Mutating a minibinder against YgiV

The target is the probable transcriptional regulator YgiV from Escherichia coli O157:H7.

Target sequence: MTNLTLDVNIIDFPSIPVAMLPHRCRPELLNYSVAKFIMWRKETGLSPVNQSQTFGVAWDDPATTAPEAFRFDICGSVSEPIPDNRYGVSNGELTGGRYAVARHVGELDDISHTIWGIIRHWLPASGEKMRKAPILFHYTNLAEGVTEQRLETNVYVPLA

Starting binder, the first baseline: SLEDVYEIFKSKEILIAFLEMFKRDFGDGDNEDIIKRLIEEVDDDNRREILEELLDALGLDIEEFLEAARNFFRFRRRR

Predicted starting complex, target first:
């Protein structure tokens, strides 16, 4: 699976207000943060999973970053500000701008192949430059009860 | 369906760390005693039962949690 088969599009991503839960510990404990975000969503209803967009925000590559330095944010779109809460969910914003986007469908297991296809192969060939900003994952069919092979994620690489 | 527990919590040590974080952040009242007991009971053969009891005590549906976890766990590098 190489970038030669990857369908990459450039889009103008809108700024999106989000509920944001930062994960600031080793990647294998990301599911703790996932559970807290679900608890927050159920308690407040301010970003209901079936009526809101769900994003991951990756600041670091887990394979090359010290576990203690790993940064990832769990986000859900909102239409109103988030009050103080015990879950650590706060007001945030996904930054608008130009992104290269490719769709990842759950094949073997690892979305990094799609990320590499954009960054290592598509970017050099396209003449585009990456902006200093995080990679976004839009989990487009979360809560639809689909099988793992049908899980779909749009990968957004920020462009200058 | 839920054989995914082994994929998400590949060792009892990871599940214990998961429980310890809940104890730290939500370990007051009745939840603290439940979580302490679950940490003591974790073994290689009961990871699913431990997870189910934890999630039930927190008001979380295990199927909803596992679906979300599968989506986020796809972001990792193969070793």
């Amino acid at each position: 699976m190489t970038n030669l088969t990857l369908d990459v599009n450039i889009i103008d991503f809108p700024s999106i207000p989000v509920a944001m839960l930062p994960h600031r510990c080793r990647p294998e404990l990301l599911n703790y943060s996932v559970a807290k975000f679900i608890m927050w969503r159920k308690e407040t209803g301010l970003s209901p999973v079936n009526q809101s967009q769900t994003f991951g925000v990756a600041w670091d590559d887990p394979a090359t970053t010290a576990p203690e330095a790993f940064r990832f944010d769990i986000c859900g779109s909102v239409s109103e500000p988030i009050p103080d809460n015990r879950y650590g969910v706060s007001n945030g914003e996904l930054t608008g701008g130009r992104y290269a986007v490719a769709r990842h469908v759950g094949e073997l297991d690892d979305i990094s192949h799609t990320i590499w296809g954009i960054i290592r192969h598509w970017l050099p060939a396209s003449g585009e430059k990456m902006r200093k900003a995080p990679i976004l994952f839009h989990y487009t069919n979360l809560a639809e009860g689909v099988t793992e092979q049908r899980l779909e994620t749009n990968v957004y690489v920020p462009l200058a | 369906s839920l054989e995914d527990v082994y994929e998400i919590f590949k060792s009892k040590e990871i599940l214990i760390a998961f429980l310890e974080m809940f104890k730290r952040d939500f370990g007051d009242g009745d939840n603290e005693d439940i979580i302490k007991r679950l940490i003591e009971e974790v073994d290689d053969d009961n990871r699913r039962e431990i997870l189910e009891e934890l999630l039930d005590a927190l008001g979380l549906d295990i199927e909803e949690f596992l679906e979300a976890a599968r989506n986020f766990f796809r972001f990792r590098r193969r070793r």

All structures and binding changes here are computed predictions, not measurements.

1. Problem: Binder E67 hydrogen-bonds to the target's G145 backbone, A68 grazes target I38, and F75 rests on target P62, F70, I111 and F137. What do E67->R, A68->H and F75->P do? Solution: Predicted affinity probably falls, so the baseline stays. H68 hydrogen-bonds to target R41, but the binder shifts and P75 meets only target D109. Losing the phenyl ring's hydrophobic contacts may outweigh the gain.

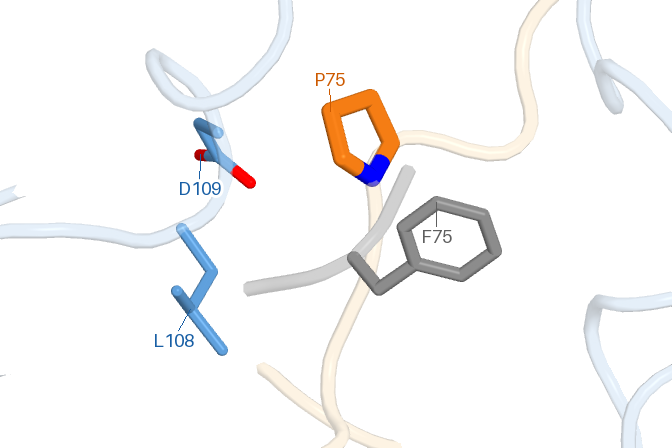
F75->P near target L108 and D109, with the old binder overlaid on the new pose, the old side chain gray, the new one orange and target residues blue. The close-ups each come from a single predicted structure, whose polar contacts are dashed; the text follows the consensus of the predictions, so the two can differ.

2. Problem: Binder F65 lies against target N31 and A35. What if F65->Y accompanies E67->R? Solution: This variant is expected to be a far weaker binder. It cannot be placed reliably on the target, so no contacts explain why.

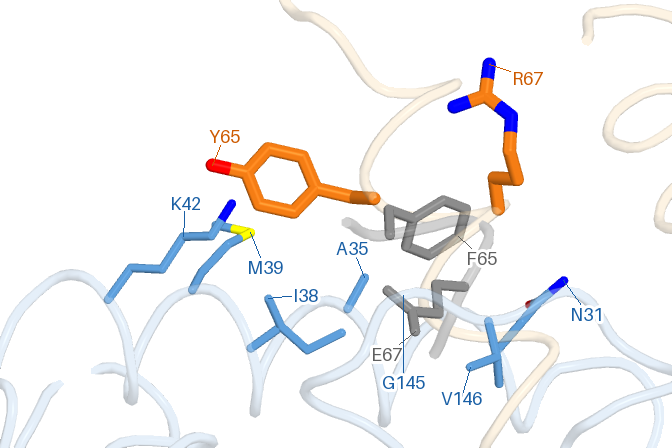
F65->Y and E67->R, with target N31, A35 and G145.

3. Problem: Binder F72 occupies a pocket of target V34, F72, I74 and Y139, while A68 makes little contact. Does A68->F with F72->I help? Solution: The pair is computed to be unfavorable. I72 keeps the pocket and F68 reaches target F37, but binder L58 and L60 lose contacts. The bulky ring at 68 may disturb nearby packing.

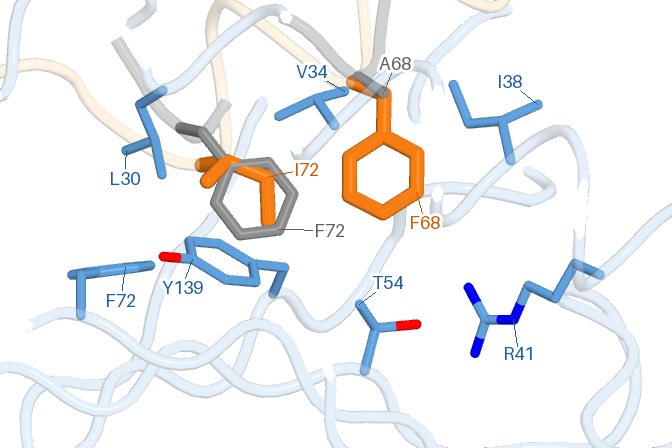
F72->I and A68->F among target V34, I38, F72 and Y139.

4. Problem: Beyond binder F72, R74 hydrogen-bonds to target T153 and R76 brushes target P62 and D110. How do F72->L, R74->S and R76->V fare? Solution: Predicted affinity falls sharply. With no dependable model of the complex, the cause stays open.

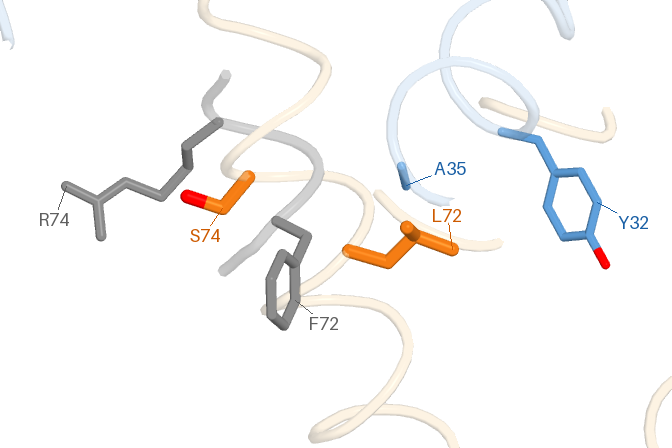
F72->L and R74->S near target Y32 and A35, with the old binder overlaid on the new pose.

5. Problem: Binder F73 touches target N31, and E67 bonds to target G145. What comes of E67->R with F73->M? Solution: The pair is predicted to be slightly helpful and becomes the baseline. R67 hydrogen-bonds to the target's E144 backbone, and M73 keeps the N31 contact. Arginine may suit this acidic target loop better than glutamate.

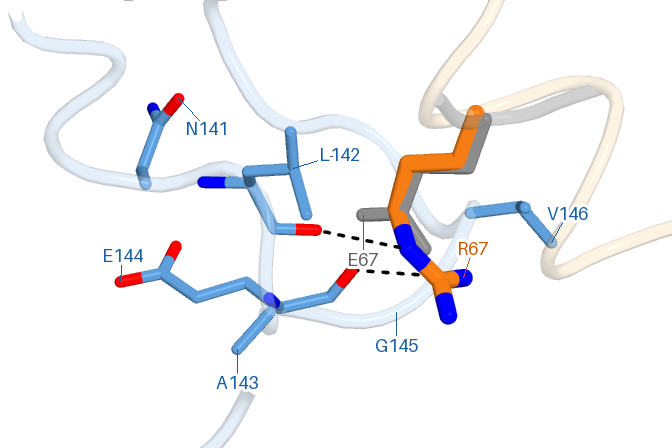
E67->R beside target L142, E144 and G145.

6. Problem: Binder F22 covers target Y32, A35 and M39, F75 holds its hydrophobic patch, and R77 skims target E107 and D110. What about F22->M, F75->P and R77->K? Solution: A weaker binder is expected. M22 keeps those partners and K77 forms a salt bridge with target D61, but the binder shifts. P75 leaves most of the patch uncovered, a plausible cost.

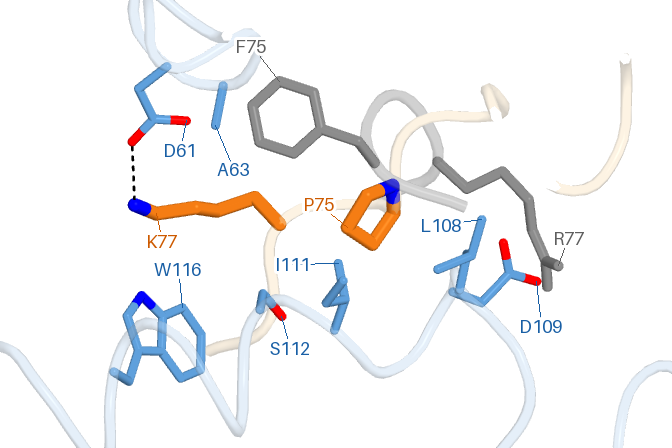
F75->P and R77->K, with target D61, D109, I111 and W116.

7. Problem: Binder N71 touches target Y139 and L142, near the lightly engaged A68 and the well-packed F72 and F75. What happens with A68->H, N71->A, F72->I and F75->P? Solution: Predicted affinity rises, and all four mutations join the baseline. H68 meets target I38 and L142, A71 and I72 touch target Y139, and binder F65 gains target V34 and I38. P75 hardly engages, so closer packing along the target helix may compensate, though no single mutation can be credited.

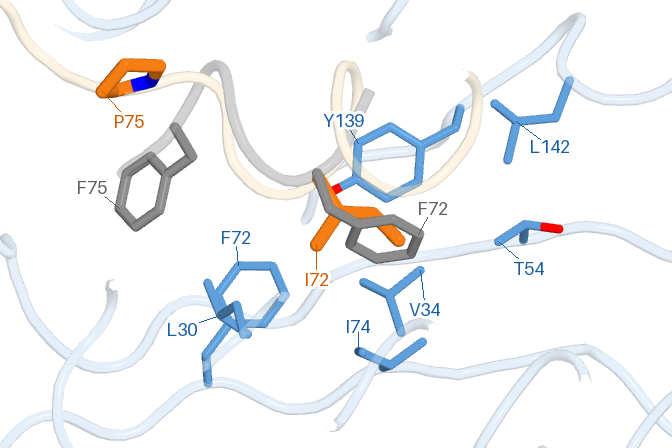
F72->I and F75->P, with target V34, F72 and Y139.

8. Problem: Binder L58 touches target M39, and F65 now contacts target N31, V34, A35 and I38. How do L58->V and F65->Y perform? Solution: They are computed to be strongly unfavorable. The binder docks differently, with Y65 against target Y32, A35 and M39. Together, the shorter side chain and added hydroxyl may fit the old arrangement poorly.

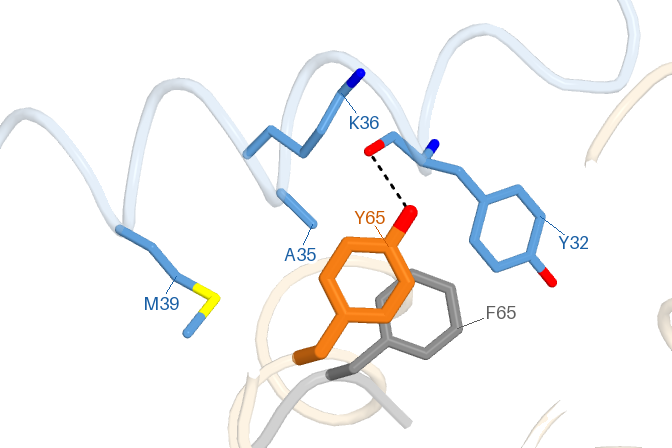
F65->Y near target Y32, A35 and M39, with the old binder overlaid on the new pose.

9. Problem: Binder I8 only grazes target N31. What if I8->V partners F65->Y instead? Solution: Predicted affinity falls. V8 still grazes N31, Y65 hydrogen-bonds to that residue's backbone, and binder F26 loses target M39. The new bond may not repay the cost of burying a hydroxyl, but the valine could also matter.

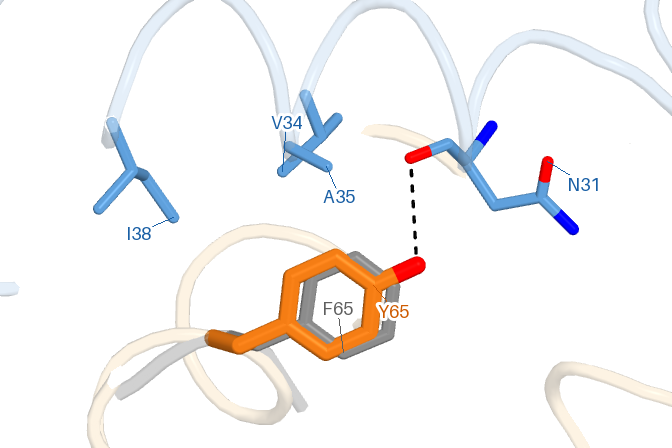
F65->Y against target N31, V34, A35 and I38.

10. Problem: Binder H68 touches target I38 and L142, R70 brushes target L108, and I72 sits in the pocket. What follows from H68->M, R70->K and I72->K? Solution: The set is predicted to be harmful. The binder shifts, M68 reaches target F37, and K72 moves to target L30 and N31. A charged lysine probably suits the hydrophobic pocket poorly.

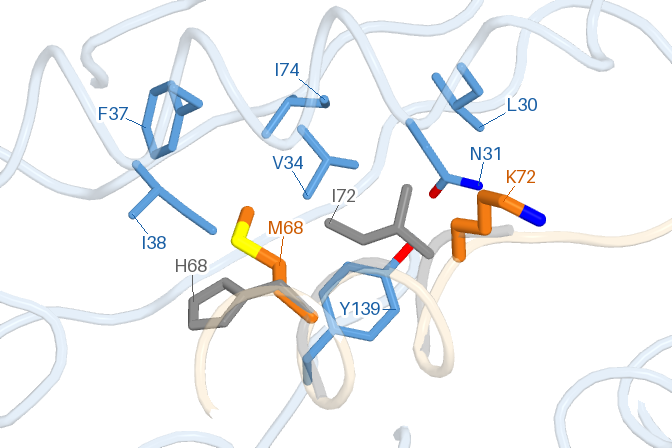
H68->M and I72->K, with target L30, N31, V34 and F37.

11. Problem: Those same sites hold binder H68 by target I38 and I72 by target Y139. Do H68->Q and I72->F change anything? Solution: Predicted affinity holds about level, and the baseline stays. Q68 keeps histidine's partners, while the new ring adds target T54 and I74. The pocket seems to accept either hydrophobic side chain.

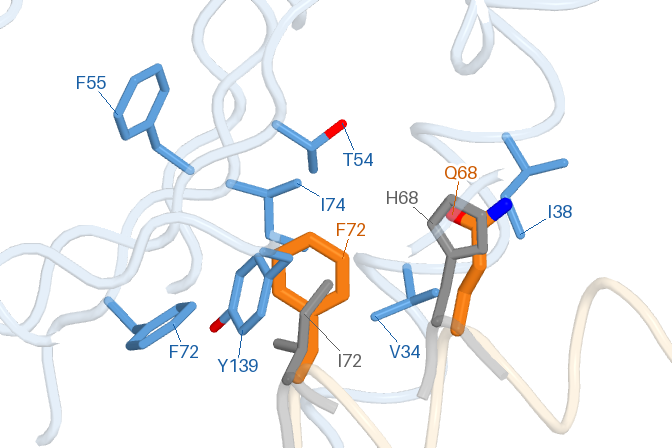
I72->F and H68->Q among target I38, T54, I74 and Y139.

12. Problem: Binder F65 lies on the target helix, R67 bonds to the target's L142 backbone, P75 skims target D110, and R76 touches target S112. What do F65->N, R67->A, P75->N and R76->N bring? Solution: The result is expected to be a much weaker binder. N75 hydrogen-bonds to target Y139 and N76 reaches target P62 and F70, but N65 and A67 make scant contact. Losing the ring at 65 is a likely contributor.

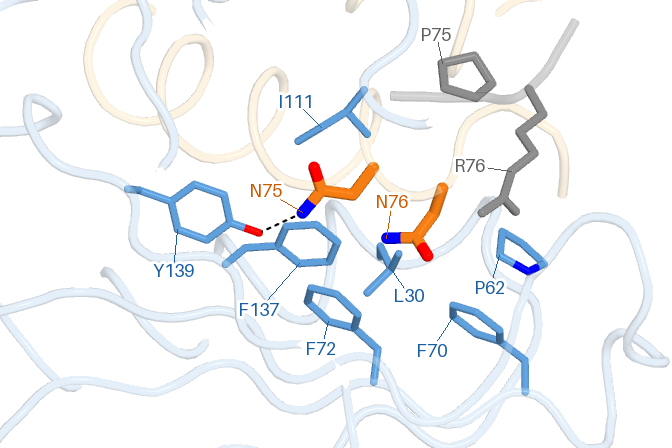
R76->N and P75->N near target P62, F70 and Y139, with the old binder overlaid on the new pose.

13. Problem: Binder F9 touches target N31, and F18 spans target N31, Y32 and A35. How do F9->Y and F18->T fare alongside H68->L and R70->W? Solution: The combination is computed to be unfavorable. Y9 keeps its contact and W70 finds target E148, but T18 retains only target Y32 and L68 loses target L142. Thinner packing at 18 may be part of the cost.

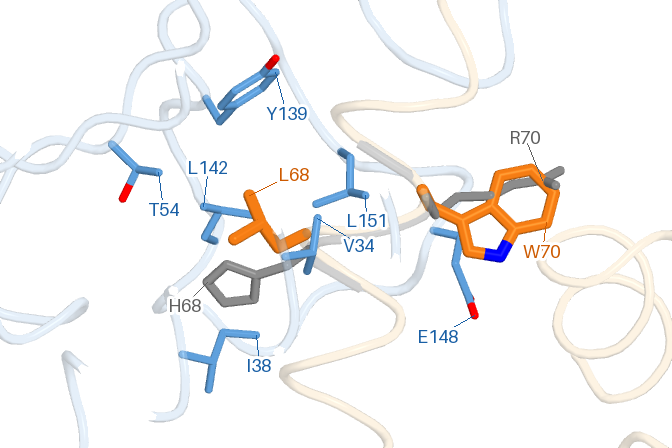
H68->L and R70->W, with target V34, I38, L142 and E148.

14. Problem: Binder M21 touches target L29 and Y32, D56 has no lasting partner, and R76 meets target S112. What about M21->N, D56->N and R76->V? Solution: Predicted affinity rises slightly, making this the baseline. N21 keeps target Y32, and N56 remains unengaged. V76 settles onto target P27, L30, P62, F70 and F72, plausibly helping by covering part of the patch that binder F75 once held.

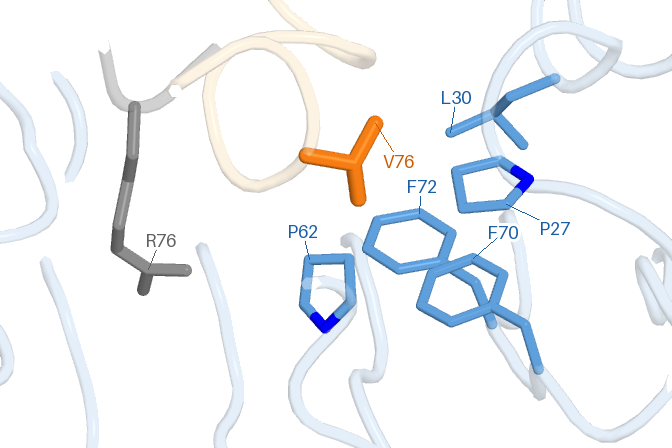
R76->V near target P27, L30, P62, F70 and F72, with the old binder overlaid on the new pose.

15. Problem: Binder F22 covers target Y32, A35 and M39, and D28 forms a salt bridge with target R86. Do F22->M and D28->E matter? Solution: They are predicted to be harmless, but are not kept. M22 touches only target Y32, while E28 preserves the bridge, suggesting that either acid serves.

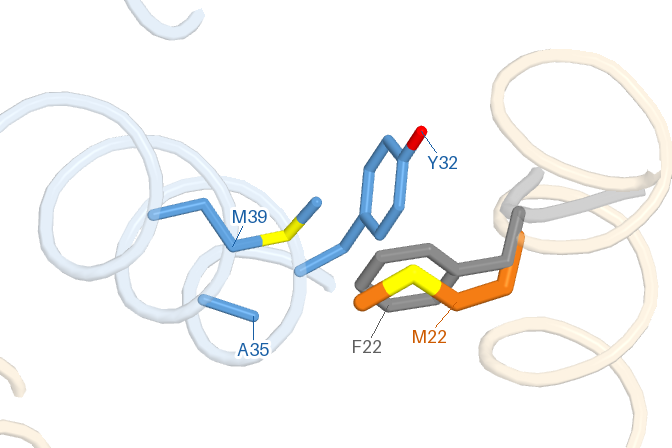
F22->M beside target Y32, A35 and M39.

16. Problem: Binder R74 now bonds to the target's G106 and E148 backbones and pairs with E148's charge. What does R74->A do alongside F22->M and F65->Y? Solution: Computed affinity barely moves, and the baseline stands. A74 touches target L108, and Y65 bonds to the target's N31 backbone. Binder R70 gains a salt bridge with target D109, which may offset the lost bonds.

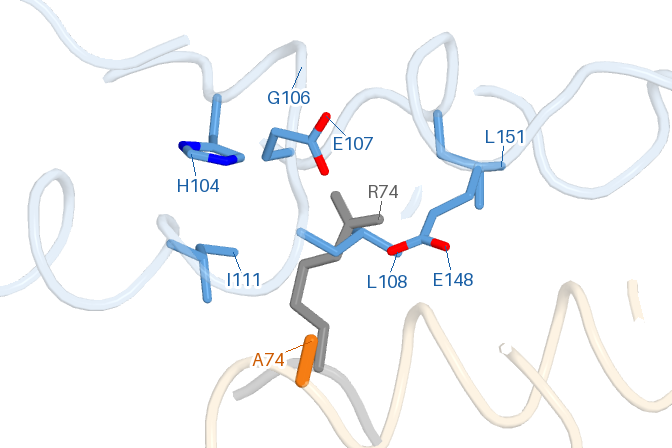
R74->A, with target G106, L108 and E148.

17. Problem: Binder I8 contacts target N31, H68 contacts target I38 and L142, and M73 lies on target L30 and N31. How do I8->V, H68->M and M73->Y turn out? Solution: They are predicted to be harmful. V8 keeps its contacts, M68 gives up target L142 for V34 and F37, and Y73 scarcely reaches the surface. Poorer fit at 68 or 73 could be responsible.

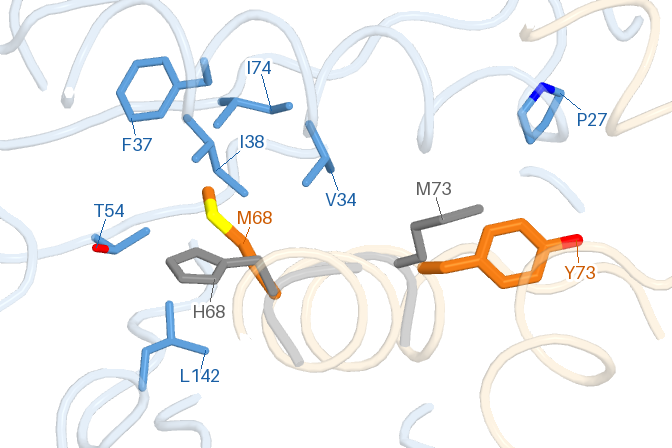
H68->M and M73->Y, with target P27, V34, F37 and L142.

18. Problem: Binder D25 hydrogen-bonds to target Y32 and R86, A71 touches target L151, and I72 fills the pocket. What results from D25->Y, A71->W and I72->F? Solution: Predicted affinity drops steeply. Y25 loses those bonds, W71 spreads across target L108, Y139 and L142, and binder I8 and F9 leave target N31. Since I72->F appears tolerable in variant 11, the lost bonds or tryptophan's bulk are likelier causes.

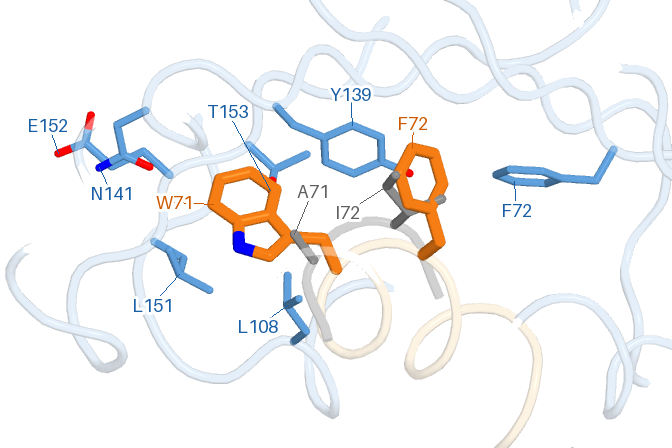
I72->F and A71->W among target F72, L108, Y139 and L151.

19. Problem: Binder F22 touches target Y32, H68 touches target I38 and L142, and R74 pairs with target E148. What do F22->M, H68->V and R74->A do together? Solution: The set is computed to be roughly neutral and is not kept. M22 retains target Y32 and M39, V68 meets target V34 and I38, and A74 meets target L108. Binder R70 again pairs with target D109, perhaps compensating.

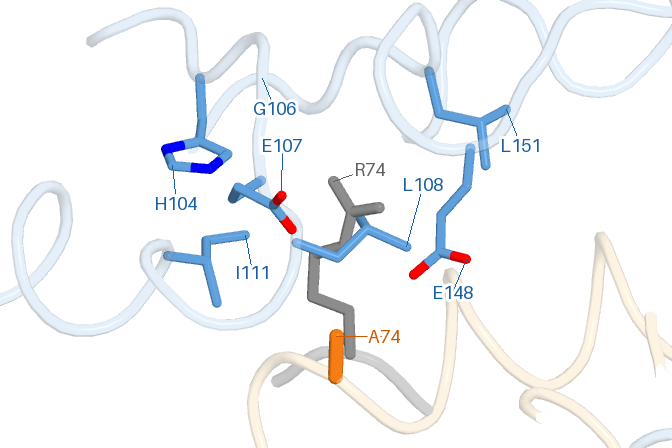
R74->A beside target G106, L108, I111 and E148.

The best design is variant 14, expected to be a far stronger binder than the start. It carries M21->N, D56->N, E67->R, A68->H, N71->A, F72->I, F73->M, F75->P and R76->V.

Final sequence: SLEDVYEIFKSKEILIAFLENFKRDFGDGDNEDIIKRLIEEVDDDNRREILEELLNALGLDIEEFLRHARAIMRPVRRR

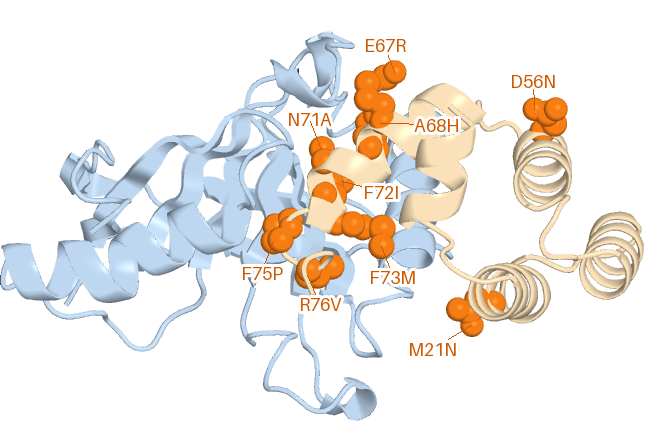
The final complex, with the target pale blue, the binder pale orange and side chains that differ from the start as orange spheres.

What does YgiV want from a binder? Every variant combines mutations, so lessons about single positions are inferences. The predictions favor hydrophobic cover along the target helix from N31 to M39, supplied by binder F18, F22, F26, L58, L60 and F65, with methionine tolerated at 22. They favor isoleucine or phenylalanine at binder 72, in the pocket by target V34 and Y139, and a nonpolar group such as binder V76 on target P62 and F70. Histidine, glutamine or valine serves at binder 68. Around this core, binder D25 bonds to target Y32, an acid at 28 pairs with target R86, and arginines face the acidic region around target E144 and E148, though R74 appears replaceable.

The predictions disfavor variants with lysine at binder 72, tryptophan at 71 together with tyrosine at 25, small polar residues at 18 or 65, or phenylalanine, methionine or leucine at 68. Context matters too: tyrosine at 65 appears in one neutral variant and otherwise in losses, while proline at 75 appears in losing variants as well as in the best design.